The starting design was a minibinder of 78 residues that laid the edge of its β-sheet against an anti-anti-sigma regulatory factor from Streptomyces, with helices making contact on either side. Every structure and binding outcome here was computed, not measured.

Target: MNHHYRLTPHLVVVLEDVVDIGNVHEVQRWMCAVARTGEHRSVVADVRSPLLTSTALHMLFAFQGVVNDEGRSLSLLVRHPLALKVLRLTDLHAAFHLVPALPEPLGAAKVRGWG

Starting design: MSTIYIVYLFEKNKDGKRVLVMAGVTDDLDVAKKAAKKFAKDSDDPDAEAIIFAVDEPSLFTPEGREEIKKELEKYLQ

The predicted pose of the binder on its target:
């Protein structure tokens, strides 16, 4: 369910599963391993989890520290509107670099929604 | 108005006191139920409990509403 891919120059790490006390160490280990396999200066965590936990937030903050210590940046894309509202309520939105959408892929500039 | 489900996981510390170890939020009741079962099942504490609070969205996003939620949680903890 969780997976990653390149969207040059970004490494995108997708969290689809609920991160909880039972799996947090495995998820964090996986994210760190993925980040270390590439030399991307920019990492995007694409958070799609259907339930956002305090454990997930602590893990993401720790992961940001790891990424930043390597001279890289972390951006956080939060898909669920409720999760985004909770981040704003807790002022945790200031702790992360939140982005409203994935960067457009190279060569995909012509794809648009109705607007 | 939407309903927000807050899933709380409690465990007992070595003094026998109930402590909150994790909280999560969702607007999908089926997700909340599945998470509550998983959290309790996966805990190493055989006395672990997961409970779901259903609140109206305005209650979570006002200071007054959050105080009411806190009072309800404190009644549960006793």
């Amino acid at each position: 369910m969780n997976h990653h891919y390149r969207l040059t120059p970004h490494l995108v790490v997708v969290l689809e599963d609920v991160v909880d006390i039972g799996n947090v160490h495995e998820v964090q280990r996986w994210m760190c391993a993925v980040a270390r396999t590439g030399e991307h200066r920019s990492v995007v965590a694409d958070v799609r989890s259907p339930l956002l936990t305090s454990t997930a937030l602590h893990m993401l903050f720790a992961f940001q520290g790891v990424v930043n210590d390597e001279g890289r940046s972390l951006s956080l894309l939060v898909r669920h509107p409720l999760a985004l509202k909770v981040l704003r309520l807790t002022d945790l939105h200031a702790a992360f670099h939140l982005v409203p959408a994935l960067p457009e892929p190279l060569g995909a500039a012509k794809v648009r929604g109705w607007g | 108005m939407s309903t927000i489900y807050i899933v709380y996981l409690f465990e007992k510390n070595k003094d026998g006191k109930r402590v909150l170890v994790m909280a999560g939020v969702t607007d999908d009741l089926d997700v909340a139920k599945k998470a509550a079962k998983k959290f309790a099942k996966d805990s190493d504490d055989p006395d672990a409990e997961a409970i779901i609070f259903a609140v109206d969205e305005p209650s979570l996003f006002t200071p007054e509403g959050r105080e009411e939620i806190k009072k309800e949680l404190e009644k549960y903890l006793q």

On the binder's second strand, A23 and V25 formed backbone hydrogen bonds with target S54 and L52, while M22 lay against target D20, I21, T53 and T55. From the first helix, F39 covered target V18 and D20, and K38 formed a salt bridge with D20. From the second, F61 rested on target L82, K85, V86 and L89, and E57 paired with K85.

The first variant, A23L with F39M, was probably a neutral change. The leucine kept the hydrogen bonds to target S54, but methionine lost the ring's contact with target V18 and only grazed D20. The starting design remained the running best.

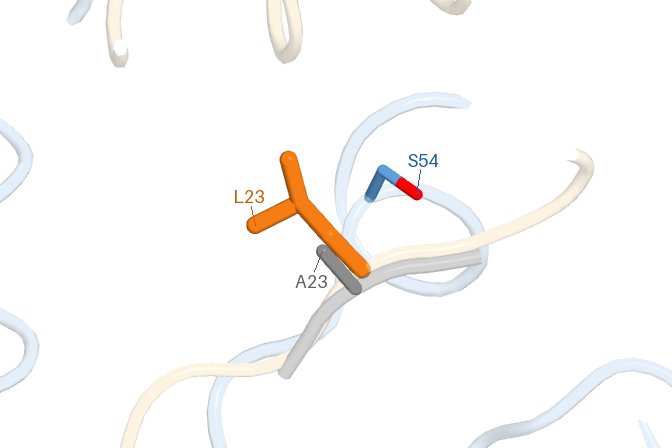
A23L beside target S54, with the old side chain gray, the new one orange and target residues blue. Throughout, dashed lines are the polar contacts of just the one model drawn; a bond that most other predictions lack is treated as absent in the text.

The binder bearing M22H was predicted to stick less well than the running best. Histidine added a hydrogen bond to target T55, but binder L9 lost target I21, and hydrogen bonds to target S54 and H80 disappeared.

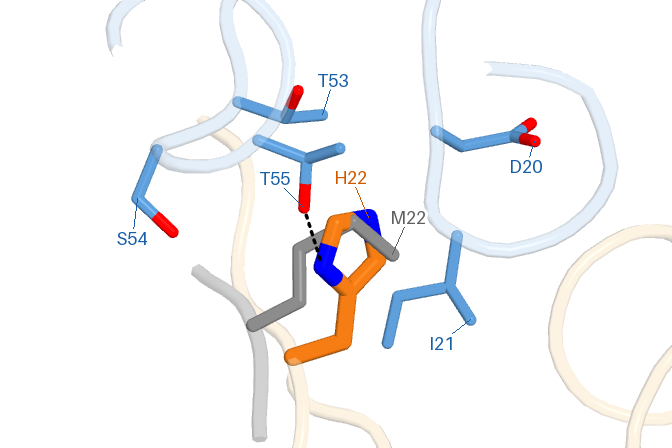
M22H among target D20, I21, T53, S54 and T55.

With A23L alone, affinity was expected to rise, and this became the running best. The residue's own hydrogen bonds were unchanged, but the third helix gained contacts: I69 and K70 with target T90, and L73 with target S54. Leucine may have helped indirectly by seating that helix. By comparison, F39M had apparently cancelled this benefit in the first variant.

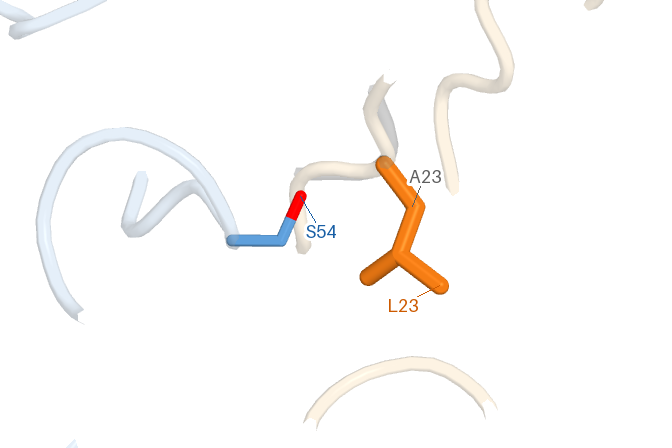
A23L next to target S54.

On this new background, M22H was a large predicted loss for binding. Again histidine bonded to target T55, and again binder L9 lost target I21. A flexible, nonpolar methionine probably suited the area around I21 better than a rigid, polar ring.

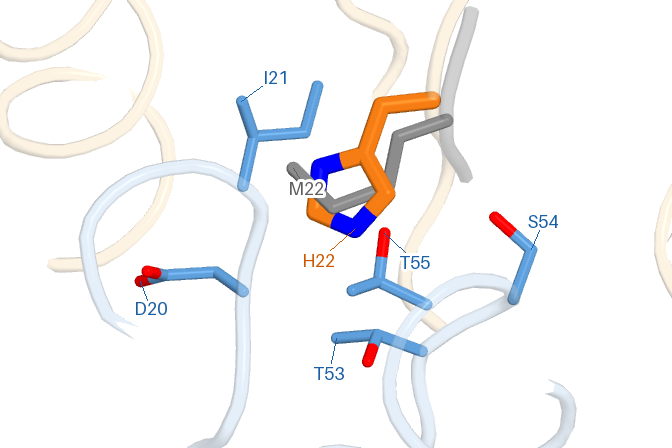
M22H with target D20, I21, T53, S54 and T55.

With the running best as the baseline, V25I left computed affinity about level and was not kept. The extra methyl group restored contacts with target L82 and V86 that valine had lost in the A23L design, without evident benefit.

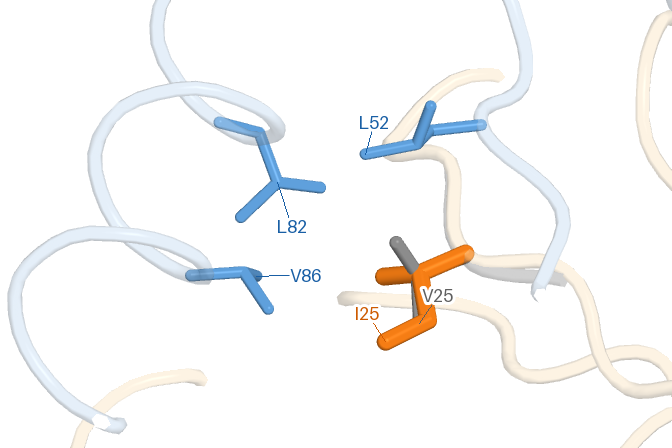
V25I near target L52, L82 and V86.

I4A with Y76Q probably made a far worse binder, and no reliable placement emerged. I4, on the first strand, had touched target L82, while Y76, on the third helix, had lain against target S54 and H58. Both mutations removed nonpolar surface, and either could have been responsible.

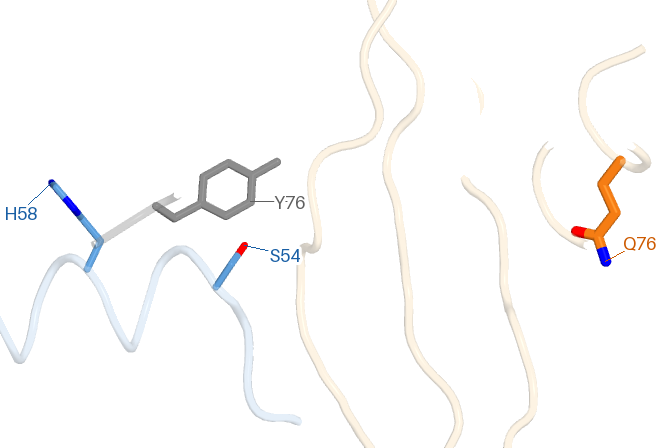
Y76Q laid onto the earlier design's pose, beside target S54 and H58.

The binder bearing G24V and E74R was predicted to hold far less well, and its position was uncertain. G24 sat within the paired strand, close to target L51, L52 and T53, where a branched side chain might not fit. E74 had only brushed target L92, though arginine's charge reversal could also have mattered.

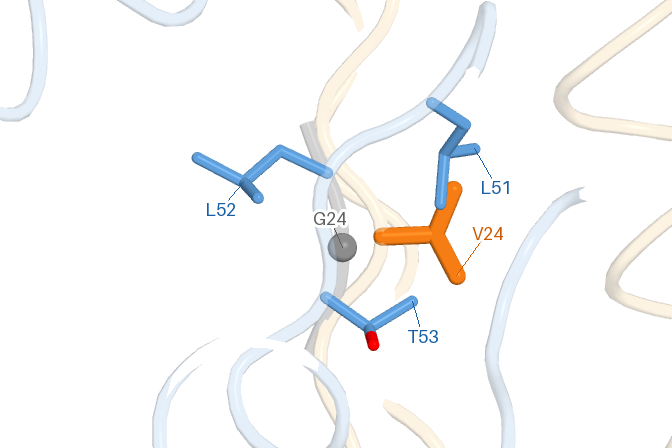
G24V laid onto the earlier design's pose, facing target L51, L52 and T53.

With D27H and F39R, affinity was expected to fall sharply, and the complex could not be modelled with confidence. The loop residue D27 had hydrogen-bonded to target H80. Arginine at 39 might seem a partner for target D20, but it replaced a ring that also covered nonpolar V18. The two effects could not be separated.

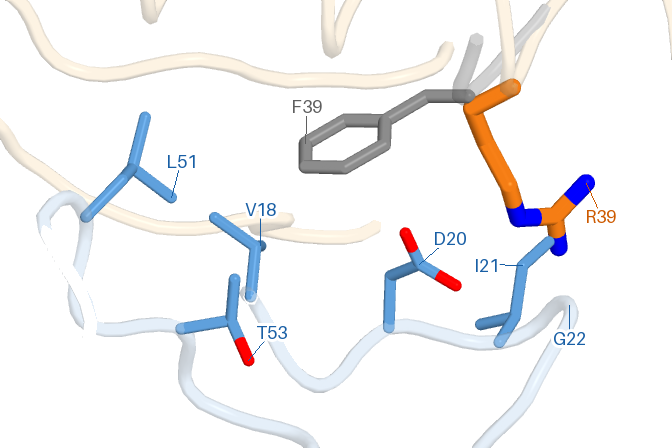
F39R laid onto the earlier design's pose, near target V18, D20, L51 and T53.

M22H with Y76P was a predicted loss for binding. Histidine again bonded to target T55 as binder L9 lost target I21. Proline gave up the tyrosine's contact with target S54 and scarcely reached H58. Since M22H alone had fared worse still, the tyrosine looked dispensable.

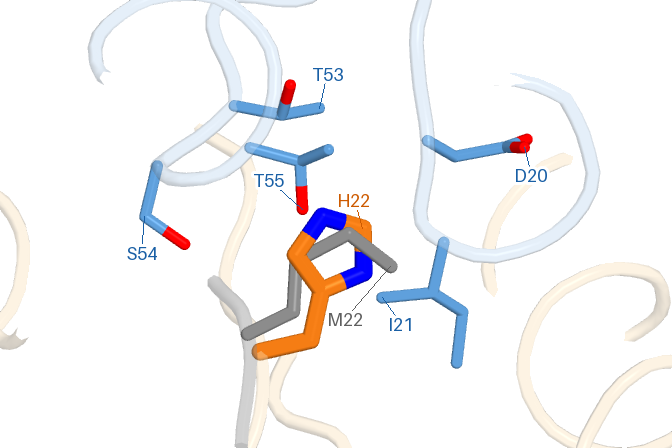
M22H amid target D20, I21, T53, S54 and T55.

Against the running best, D27N with L77N lowered computed affinity greatly. N27 lacked the hydrogen bond to target H80, and N77 abandoned the leucine's contacts with target L57 and F61. The third helix also lost its hold at I69, K70 and L73, suggesting that a polar residue at 77 had loosened it, although D27N may have contributed.

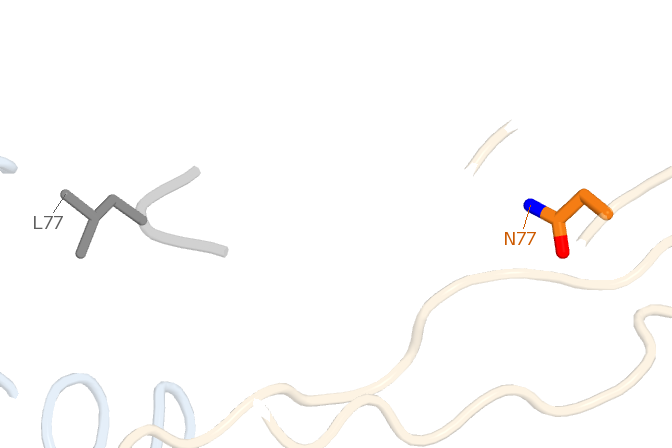
L77N, with the old binder laid onto the new pose and no target residue close enough to draw.

V31I was probably neutral and was not carried forward. Either side chain on the first helix met target P50 and L51, so the added methyl group found no new partner.

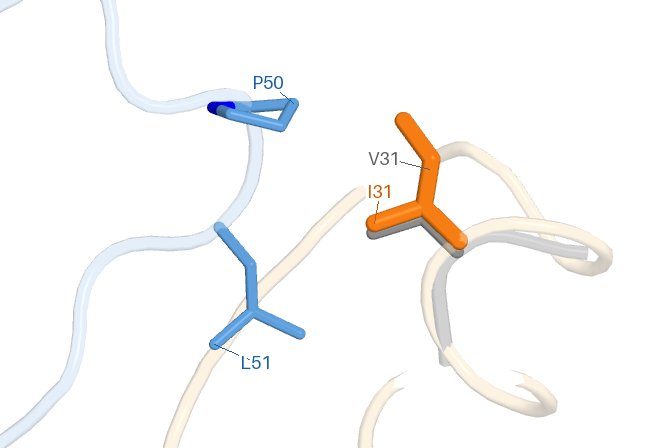
V31I against target P50 and L51.

The binder bearing V25I and Y76L was predicted to stick better and became the running best. I25 reached target L82 and V86, while L76 kept target S54 but released H58. Binder K70 gained a salt bridge with target D91, binder L77 reached target L92, and binder F61 regained target L82. Because V25I alone had been neutral, the gain presumably came from Y76L or the combination, perhaps through a reseated third helix.

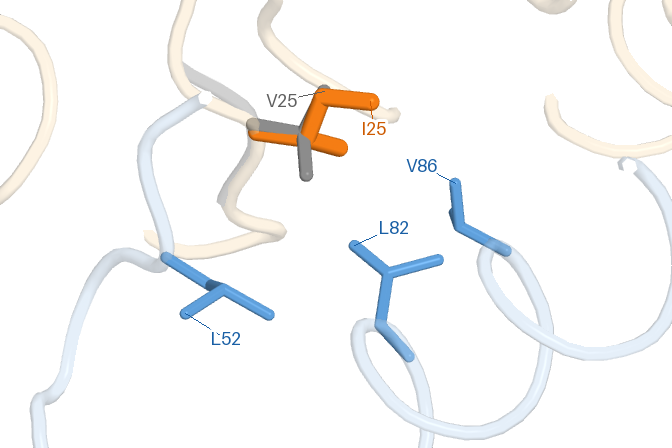
V25I alongside target L52, L82 and V86.

With L73E and L76I, affinity was expected to drop steeply. L73 had lain against target S54, T90 and L92, a poor place to bury a carboxylate, and β-branched isoleucine generally suits helices less than leucine does. Neither new residue kept a lasting contact, and the salt bridge to target D91 vanished.

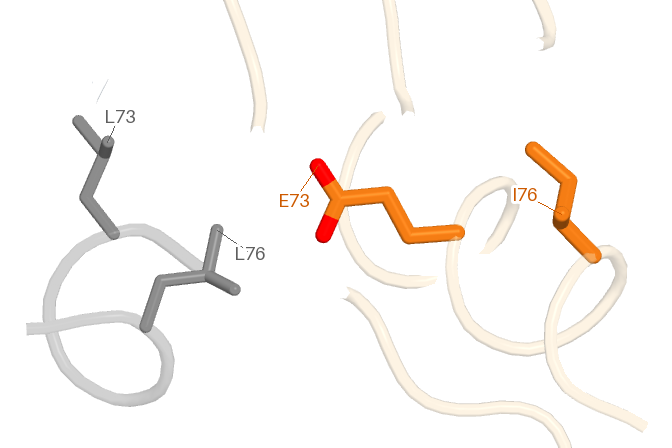
L73E and L76I, with the old binder laid onto the new pose and no target residue within drawing range.

E57L with K70Y was a large predicted loss. These mutations removed the salt bridges to target K85 and D91, and neither nonpolar leucine nor bulky tyrosine found a firm substitute contact. Binder F61 also slipped from target L82 and V86. The charge pairs may have helped keep the neighboring nonpolar contacts in register.

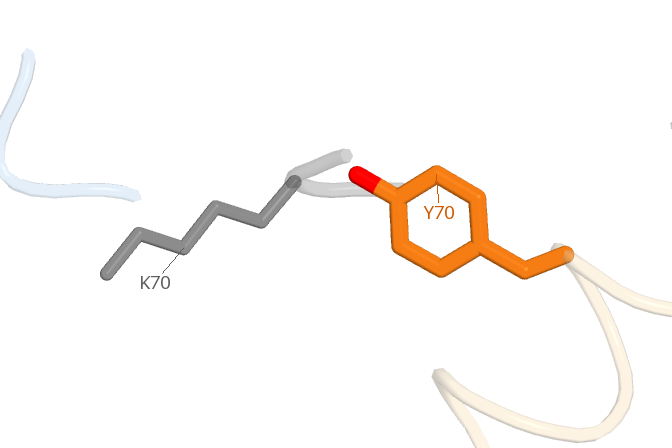
K70Y, with the old binder laid onto the new pose and no target residue near enough to show.

Relative to the running best, E57S with F61I cut computed affinity heavily and left the binding mode unresolved. Serine could not replace the charge opposite target K85, and isoleucine was probably too small to span target L82, K85, V86 and L89 as the ring had. Either loss might have sufficed.

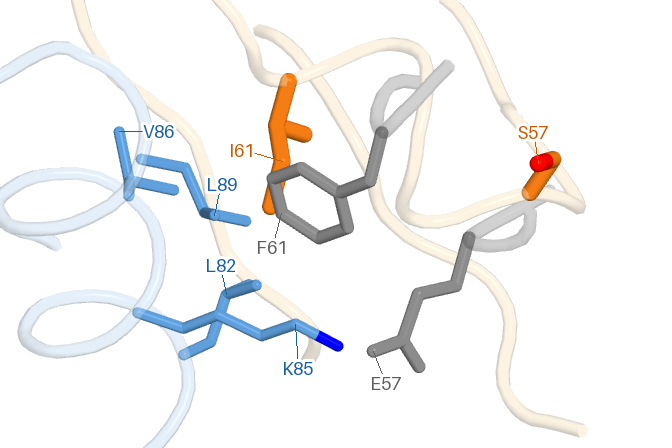
F61I and E57S laid onto the earlier design's pose, by target L82, K85, V86 and L89.

L23K with K38T probably gave a much weaker binder. Threonine lost the salt bridge to target D20. Lysine at 23 kept the hydrogen bonds to target S54, but binder K70 lost target T90 and D91, and binder L73 lost target L92. That fitted the idea that L23 supported the third helix, without isolating it.

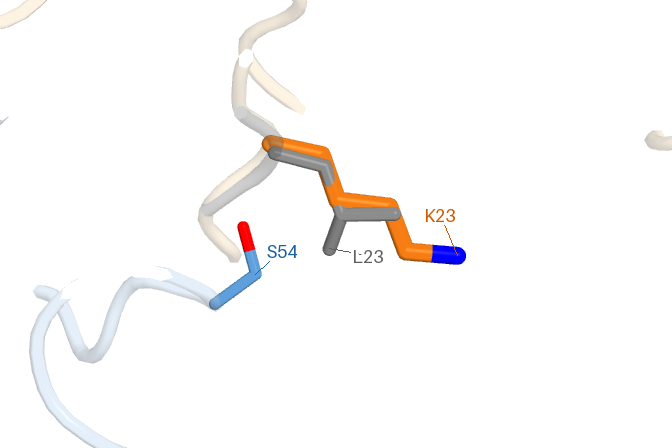
L23K beside target S54.

The binder bearing I25V and F39M was predicted to stick far less well. Valine kept its backbone bond with target L52 but fell short of L82 and V86. As in the first variant, methionine left target V18 uncovered and binder V31 lost target L51. This again pointed to the ring at 39, though I25V may have shared the cost.

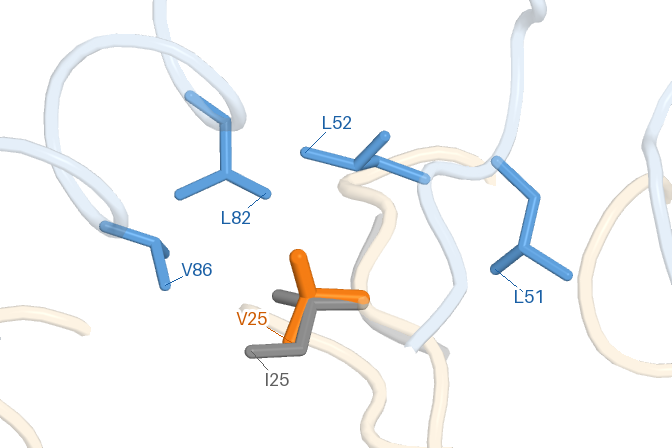
I25V near target L51, L52, L82 and V86.

With T62S and E74L, affinity was expected to rise, and the pair entered the running best. Position 62, in a loop, made no lasting target contact with either side chain, and L74 only skimmed target L92. The contacts did not explain the gain.

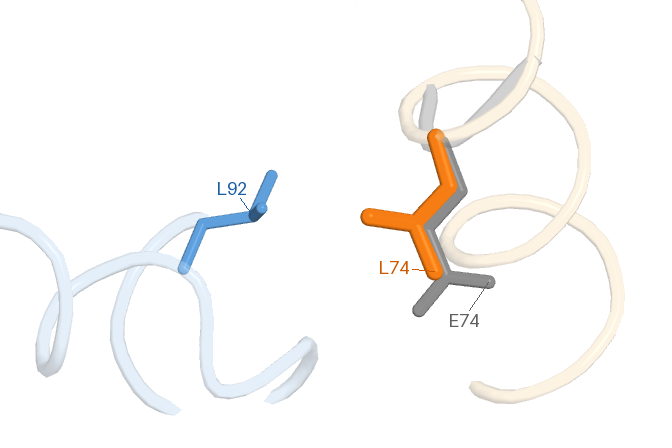
E74L near target L92.

I4V with P63E was binding-neutral in the prediction and was not kept. Valine still reached target L82, and position 63, on the third helix, made no sustained contact before or after.

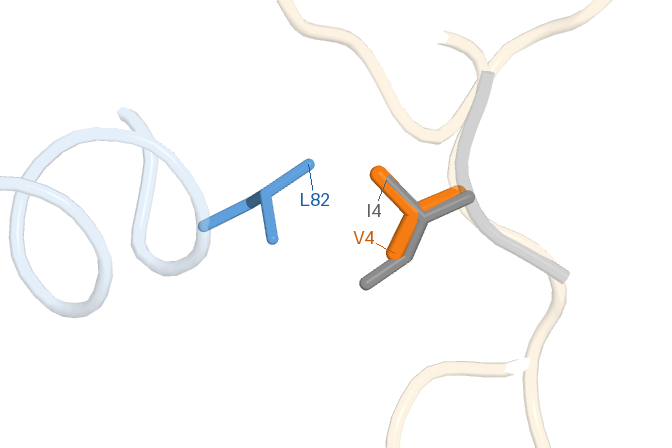
I4V against target L82.

The best design overall carried A23L, V25I, T62S, E74L and Y76L. It was predicted to bind far better than the start, with a confidently modelled interface.

Final design: MSTIYIVYLFEKNKDGKRVLVMLGITDDLDVAKKAAKKFAKDSDDPDAEAIIFAVDEPSLFSPEGREEIKKELLKLLQ

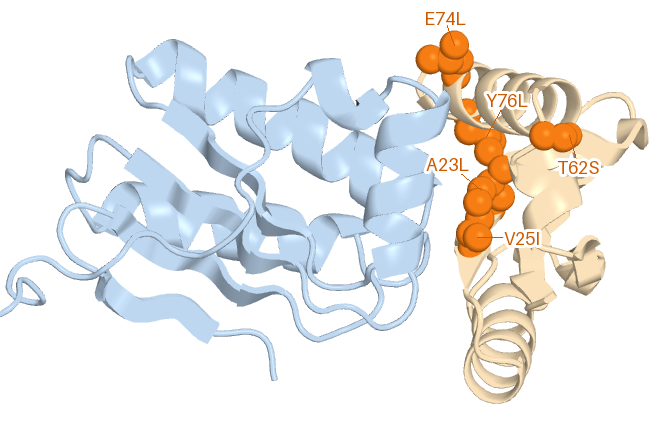
The final complex, with the target pale blue, the binder pale orange and the side chains that differ from the start as orange spheres.

The predictions favored a binder strand hydrogen-bonded to target S54 and flanked by nonpolar side chains: methionine at 22 against target I21, leucine at 23, and isoleucine at 25 toward target L82 and V86. The favored designs kept glycine at 24 and phenylalanines at 39, over target V18, and at 61, over target L82, V86 and L89. Leucines at 73, 76 and 77 held the third helix against the target surface around S54, L57 and L92. Binder K38, E57 and K70 complemented target D20, K85 and D91. Valine and isoleucine appeared interchangeable at binder positions 4 and 31.

The clearest thing to avoid was histidine at 22, despite its added hydrogen bond. The predictions also disfavored variants that put polar residues at 23, 73 or 77, enlarged G24, replaced either phenylalanine or broke the salt bridges, although that evidence came from paired mutations and was less certain for any single position.